Side-chain substitutions in a minibinder against a short-chain dehydrogenase

The target, a short-chain dehydrogenase from Gammaproteobacteria: MKHNKLKPELPKRALVTGASTGIGLAVAQGLHKSGYTVDGIARGKPAQVSDWLTMHQIDLSKINTLPDKLRALSLDHSVLVLNAGYGRFGGLEQFSYSQIQHLLDTNLTSNVFLIKHFLPHLKRAGGGDVVIIGSESALQGGPAGAVYCASKFALRGLAQSLRADCAGNNIRVMLINPGPVATEFFAETSFEPKSGEVYSLTAEQVAESVLHAIQQPRNVVIEEINLQPMHRSFQKK

The starting 70-residue minibinder: SLVELEYAPADAASLDDEFLDDLASADDIDVDVAPDGSVTFTLPADEAFEFIFATYFFYGVGSPRRRYRN

Folding the sequences together gives this model.
């Protein structure tokens, strides 16, 4: 037991964005099962859903007010899971400037602000984990996806740079890039992954990979995980 | 309004019959397979870009030609 005093004890408290549904909720549930108290961020109605999950109503697209909203949060989290985001598709020239701004602010800027806000605390506490939920769209761009794919590519660059900056502070930065996941991400879309377990990931499967990455010994970082269903097809909703 | 999305034979070759049948079963999508192997989807215009994006990401095919109609 002599070497235990050379490592700080990290608090068992986590922050999860996009935590009301889908991947974020599944991650929050997995963290709870692993002994964490969880704060969730979602745009929807705030609720104390249990003694282990406190939901905060924060609209991450509202970048101008986000720093003030973040100051109301506790600073004793050791794990950040940055999952909030959405997709919007179209020819770039058909997006309004405000649609471009909203997508980039939600998917990218908010994550940068969250990390900026919590990073000094993670350093002072002696370390922590930052998990960014990316997408297969962080790895390959596609037609009609210019702003969305740009936002997801940017998260990969952010993760790589922060990982290099933060390793000396016992802070791990991990990127999880799922393909299609059967979640509320498709609730407002006209198309969804084809029905059948081989055509989409479940939110629970993605959460298991997040937990696996966090549960590595502190000297190990899983830098990226790319997850795909075995087959690819989609259908009209 | 409606849009026609025409995929050239080389791209359409990746679109298997089960997928085409699944899409053709939707109330608001028409699927036409031409003798040369091209495939044209007719669907609501406000769904066109989502469809194009999905087809690329799920099947790896390029952009279709678009023709808008009412």
């Amino acid at each position: 037991m002599k070497h235990n005093k050379l490592k700080p004890e990290l608090p068992k408290r986590a922050l999860v964005t996009g935590a009301s549904t889908g991947i974020g909720l599944a991650v929050a549930q997995g963290l709870h099962k692993s002994g964490y108290t969880v704060d969730g961020i979602a745009r929807g109605k705030p609720a104390q859903v249990s003694d282990w999950l406190t939901m905060h109503q924060i609209d991450l697209s509202k970048i101008n007010t986000l720093p003030d909203k973040l100051r109301a949060l506790s600073l004793d989290h050791s794990v950040l899971v940055l999952n909030a985001g959405y997709g919007r598709f179209g020819g770039l020239e058909q997006f309004s400037y405000s649609q471009i701004q909203h997508l980039l602010d939600t998917n990218l800027t908010s994550n940068v602000f969250l990390i900026k806000h919590f990073l000094p605390h993670l350093k002072r506490a002696g370390g922590g984990d930052v998990v960014i939920i990316g997408s297969e769209s962080a790895l390959q761009g596609g037609p009609a996806g210019a702003v969305y794919c740009a936002s997801k590519f940017a998260l990969r660059g952010l993760a790589q740079s922060l990982r290099a900056d933060c390793a000396g502070n016992n802070i791990r930065v991990m990127l999880i890039n799922p393909g299609p996941v059967a979640t509320e991400f498709f609730a407002e879309t006209s198309f969804e992954p084809k029905s059948g377990e081989v055509y989409s990931l479940t939110a629970e499967q993605v959460a298991e990979s997040v937990l696996h990455a966090i549960q590595q010994p502190r000297n190990v970082v899983i830098e990226e995980i790319n997850l795909q269903p075995m087959h690819r097809s989609f259908q009209k909703k | 309004s409606l849009v026609e999305l025409e995929y050239a034979p080389a791209d359409a070759a990746s679109l298997d019959d089960e997928f085409l049948d699944d899409l053709a079963s939707a109330d608001d999508i028409d699927v036409d397979v031409a003798p040369d192997g091209s495939v044209t989807f007719t669907l609501p215009a406000d769904e066109a870009f989502e469809f194009i994006f999905a087809t690329y990401f799920f099947y790896g095919v390029g952009s279709p030609r678009r023709r808008y109609r009412n």

The site consisted largely of target loops, around Phe89, Gln140 to Gly145, Thr189 to Lys194, and Arg232 to Lys236, with short stretches of strand bearing Phe191 and Phe234. The binder presented its third helix to this surface, while its second helix and the following loop reached target Phe234, Lys194 and Lys236. Below, residues numbered up to 70 are the binder's, and higher numbers are the target's. All structures and binding outcomes here are in silico predictions, not measurements.

Y56W/F57L, in the third helix, was predicted to improve binding over the start and became the running best. Trp56 gave up the tyrosine's hydrogen bonds to target Gln140 and Gly141 but still lay along Gln140 to Pro143. Leu57 kept the phenylalanine's contact with Glu136 and its backbone hydrogen bond to Arg232. The broad indole may suit this glycine-rich loop, though either substitution could explain the gain.

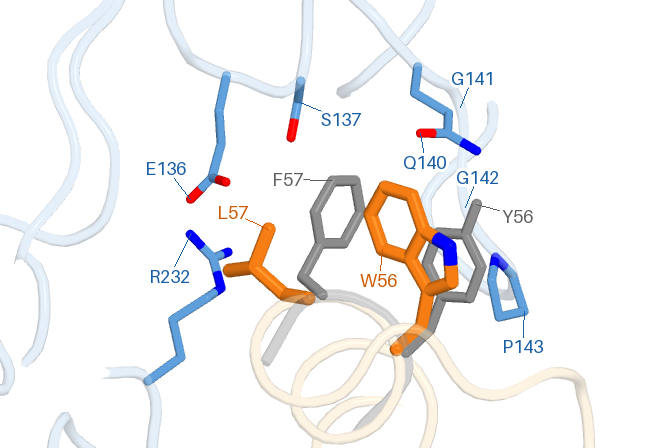
Y56W/F57L beside target Glu136, Gln140 to Pro143 and Arg232, with old side chains in gray, new ones in orange and target residues in blue. Throughout, dashed lines are the polar contacts of just the one model drawn; some don't hold up in repeat predictions, and the text doesn't count them.

With D28Y/I29N, in the binder's loop, the modelled interface deteriorated sharply. Tyr28 replaced a salt bridge to target Lys236 with a hydrogen bond and packing. Ile29 had rested against Phe191 and Lys236, whereas Asn29 only grazed the lysine. Losing charge pairing and nonpolar cover together probably hurt, and both were rejected.

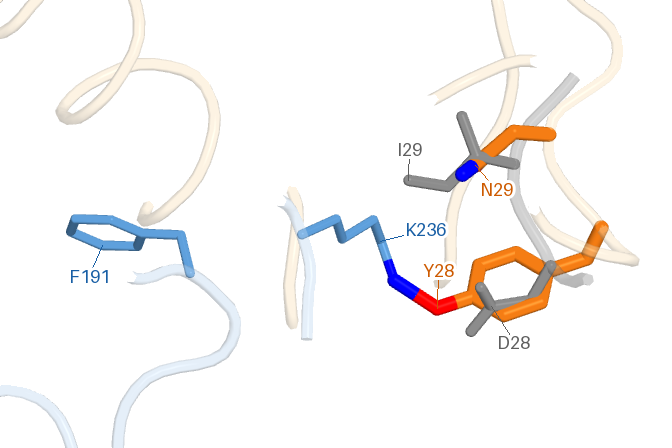
D28Y/I29N near target Phe191 and Lys236.

F19L, in the second helix, left predicted binding about the same and was not kept. Leucine packed against target Phe234 as phenylalanine had, and binder Leu23 joined in, suggesting that this contact did not require an aromatic ring.

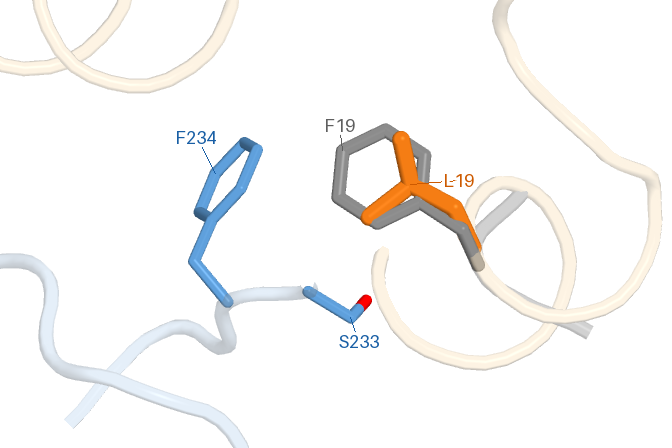
F19L beside target Ser233 and Phe234.

D22N also made little difference in silico and was set aside. Asp22, in the same helix, had formed a salt bridge with target Lys194, while Asn22 found no steady partner. That bridge seemed dispensable, perhaps because binder Glu18 also paired with the lysine.

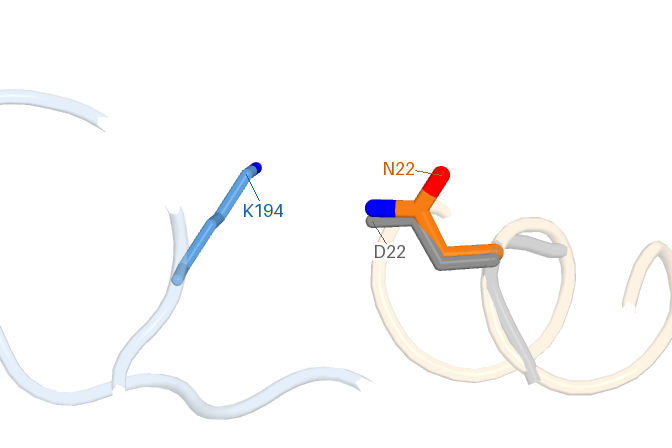
D22N near target Lys194.

F19Y was predicted to bind far worse and was dropped. The ring still met target Phe234, but binder Glu47 and Glu50 rearranged, losing hydrogen bonds to Ser190 and the Phe191 backbone respectively, while Glu50 gained one to Ser190. Since leucine was tolerated, the added hydroxyl may have been unwelcome in a nonpolar spot, although the local contacts did not explain so large a loss.

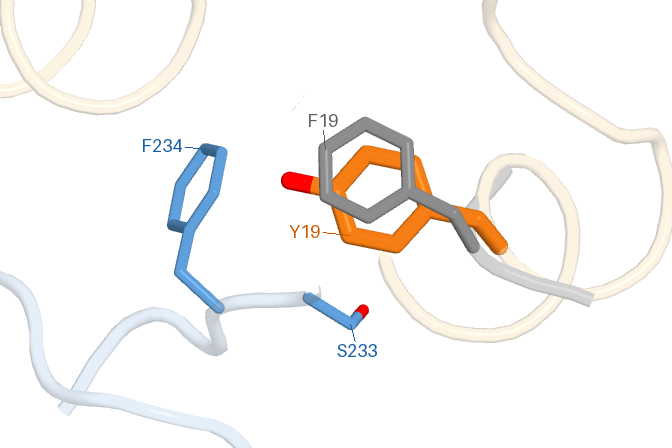
F19Y beside target Ser233 and Phe234.

F53I/F58L, in the third helix, underperformed severely in silico and was discarded. Phe53 had fitted among target Phe89, Ala144, Gly145 and Cys149, and Phe58 among Pro180, Pro193 and Arg232 to Phe234. The variant could not be placed reliably, so its contacts were unknown. Shorter, branched side chains may have filled one or both recesses poorly.

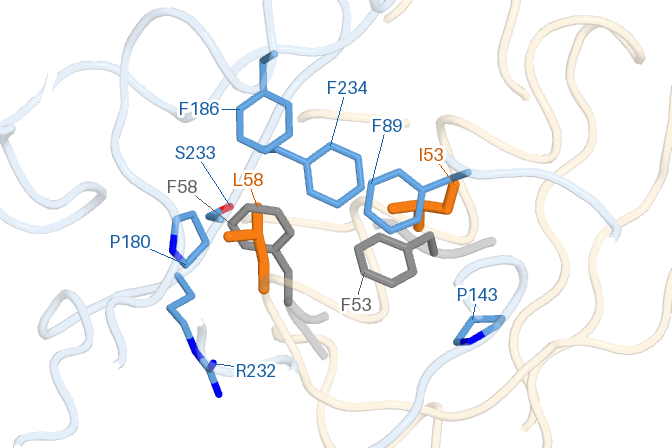
F53I/F58L with target Phe89, Pro143, Pro180, Phe186 and Arg232 to Phe234.

E50Q/F53I was likewise predicted to impair binding greatly and was not adopted. Gln50 stayed against target Thr189 and Phe191 but lost the glutamate's hydrogen bond to the Phe191 backbone, gaining one to Ser190. Ile53 reached Phe89 and Ala144 but no longer Gly145 or Cys149. Two poor designs sharing F53I pointed to an underfilled pocket, though neither tested it alone.

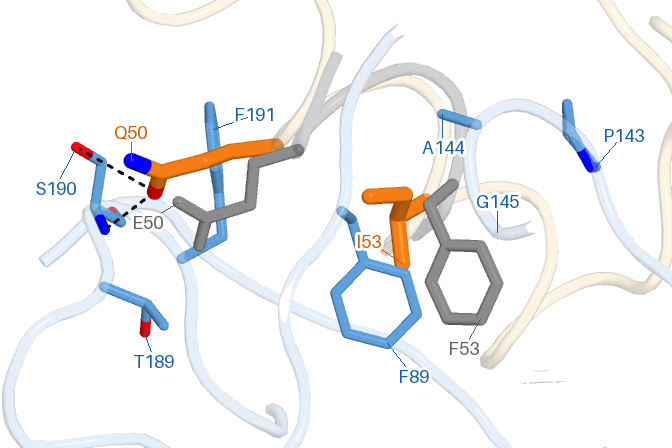
E50Q/F53I near target Phe89, Pro143 to Gly145 and Thr189 to Phe191.

L57E/F58E made the modelled interface much worse and was rejected. Leu57 had touched target Glu136, and Phe58 had packed against two prolines and Phe234. No dependable binding geometry emerged, but repulsion from Glu136 and the cost of burying a carboxylate were plausible causes.

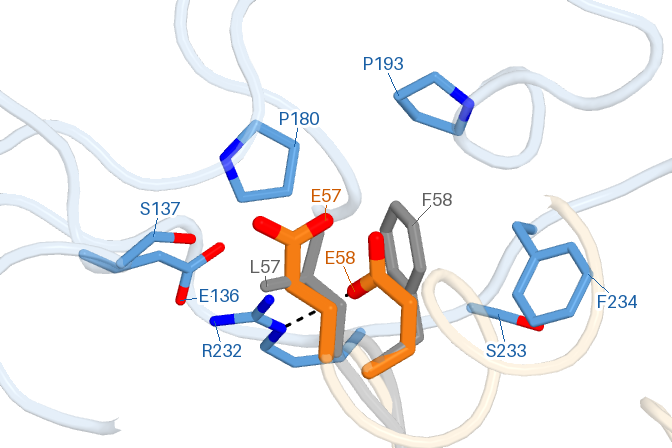
L57E/F58E with target Glu136, Pro180, Pro193 and Arg232 to Phe234.

E18Q/F51L was predicted to bind far worse, leaving the running best unchanged. Gln18 lost the salt bridge to target Lys194, and binder Asp22 lost its bridge too. Leu51, in the third helix, still touched Phe191 and Phe234, but binder Ile29 slipped off Phe191. Leaving the lysine unpaired, shrinking the side chain between two target rings, or both, may have been responsible.

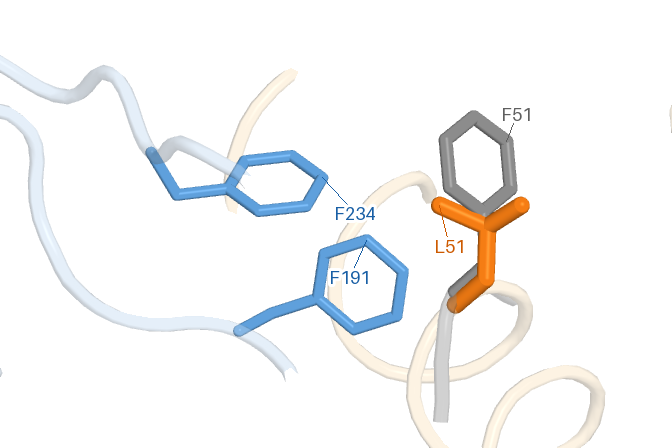
The F51L substitution with target Phe191 and Phe234.

E47D/A54L, in the third helix, outperformed the running best in silico and replaced it. Asp47 preserved the hydrogen bond to target Ser190 and the salt bridge to Lys236, while its packing shifted from Ser190 to Phe191. Ala54 had touched only Phe234, whereas Leu54 reached Phe191 as well, plausibly filling spare room between the rings.

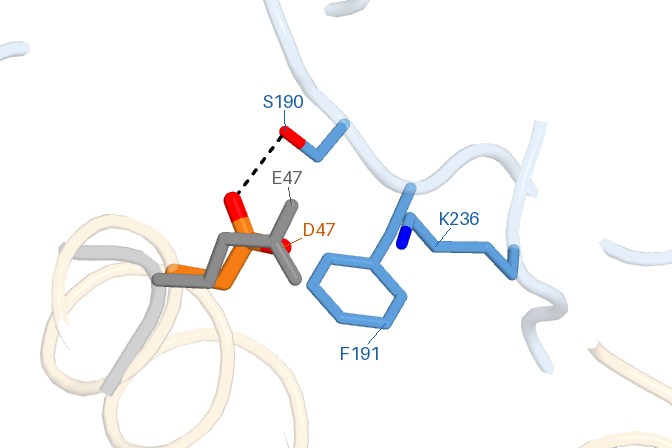
The E47D substitution with target Ser190, Phe191 and Lys236.

L23M/W56E was predicted to impair binding and was not carried forward. Met23, in the second helix, packed against target Phe234 and Gln235, where leucine had made only glancing contacts. Glu56, however, retained just Gly142 and Pro143, losing Gln140 and Gly141. Reduced coverage of that loop seemed the likelier cause.

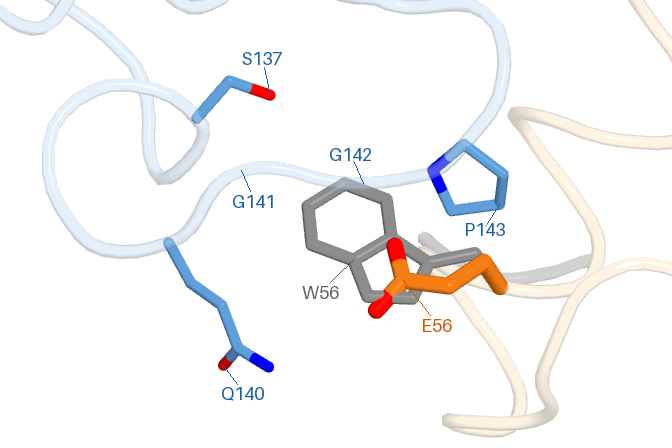
The W56E substitution with target Ser137 and Gln140 to Pro143.

F49I/Y59M, toward opposite ends of the third helix, was about neutral for predicted binding and was not kept. Ile49 held on to target Gly90 and traded Gln94 and Ala144 for Phe89. Met59 lost the tyrosine's hydrogen bond to Ser233 and only brushed Arg232 to Phe234. Neither ring appeared essential, unless opposing effects cancelled.

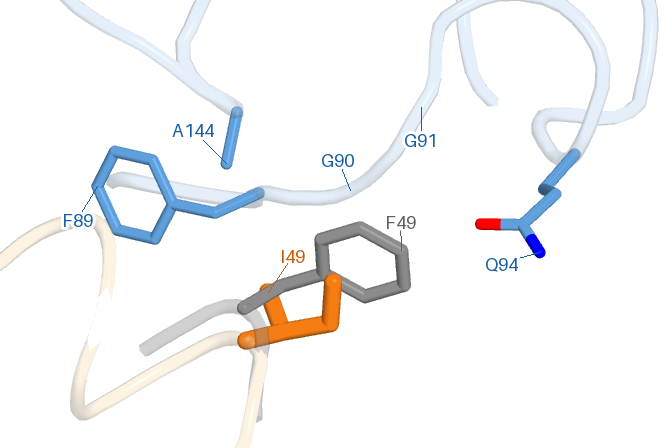
The F49I substitution with target Phe89 to Gly91, Gln94 and Ala144.

With F58M the modelled interface improved, giving a new running best. Methionine kept the contacts with target Pro180 and Arg232 to Phe234 and lost the one with Pro193, so the contacts alone did not explain the gain. Its flexible, unbranched, nonpolar chain may have fitted more comfortably than a rigid ring. Leucine and glutamate, tried here only within poor pairs, lack that combination of properties.

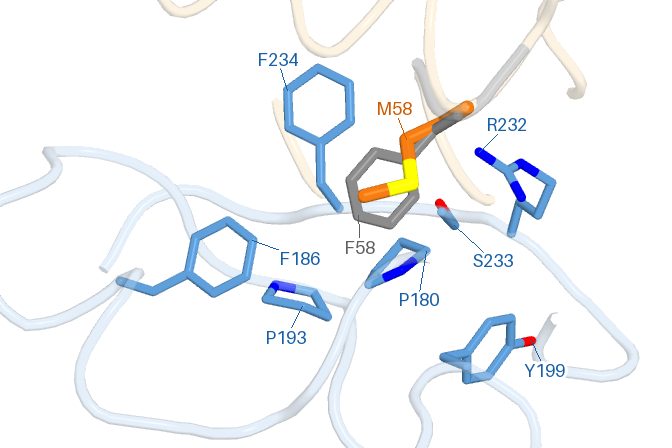
F58M among target Pro180, Phe186, Pro193, Tyr199 and Arg232 to Phe234.

D47P/F53R was predicted to bind far worse and was discarded, with no reliable placement on the target. Proline could not reproduce the Asp47 salt bridge to Lys236 or its hydrogen bond to Ser190, and might have disturbed the helix. Arginine would have brought charge into the largely nonpolar pocket where Phe53 met Phe89, Ala144, Gly145, Tyr148 and Cys149.

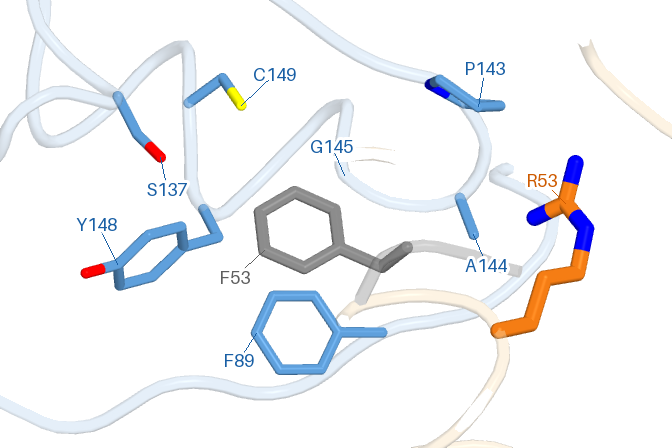
The F53R substitution, laid onto the earlier design's pose, with target Phe89, Pro143 to Gly145, Tyr148 and Cys149.

The reversion D47E left predicted binding essentially unchanged, so Asp47 stayed. Glutamate made the same polar links to target Ser190 and Lys236, packing against Ser190 instead of Phe191. With either acid serving, the earlier gain from E47D/A54L probably came from Leu54.

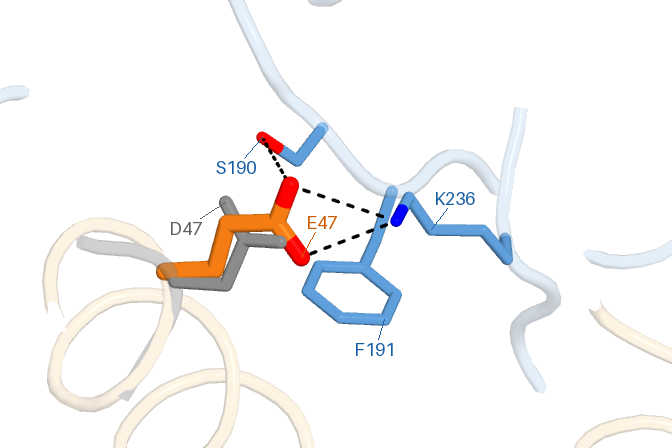
D47E with target Ser190, Phe191 and Lys236.

The best design overall carried E47D/A54L/Y56W/F57L/F58M and was predicted to bind far better than the start, with a confidently modelled interface.

Its sequence: SLVELEYAPADAASLDDEFLDDLASADDIDVDVAPDGSVTFTLPADDAFEFIFLTWLMYGVGSPRRRYRN

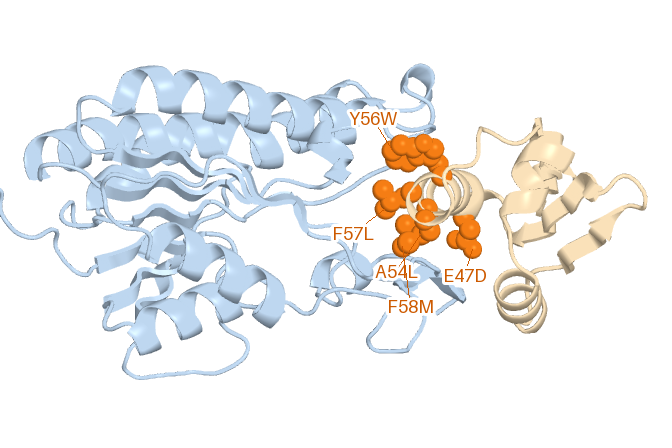
The final complex, with the target in pale blue, the binder in pale orange and side chains that differ from the start as orange spheres.

For this target, the predictions favored a largely nonpolar face on the binder's third helix: phenylalanine at 53 in the pocket by target Phe89 and Cys149, leucine at 54 spanning Phe191 and Phe234, and flexible methionine at 58 near Pro180. They also favored a broad aromatic at 56 along the Gln140 loop, paired with leucine at 57. Phe51, Ile29 and the acids Glu18, Asp28 and Glu50 appeared worth preserving, though each was changed only in a pair. Either acid suited position 47 beside target Lys236, and positions 22, 49 and 59 offered some freedom.

The predictions argued against tyrosine at 19, where phenylalanine or leucine served. On the evidence of paired substitutions, they also disfavored a smaller side chain at 53, charge at 53 or 56 to 58, and removing salt bridges so that target Lys194 was left unpaired.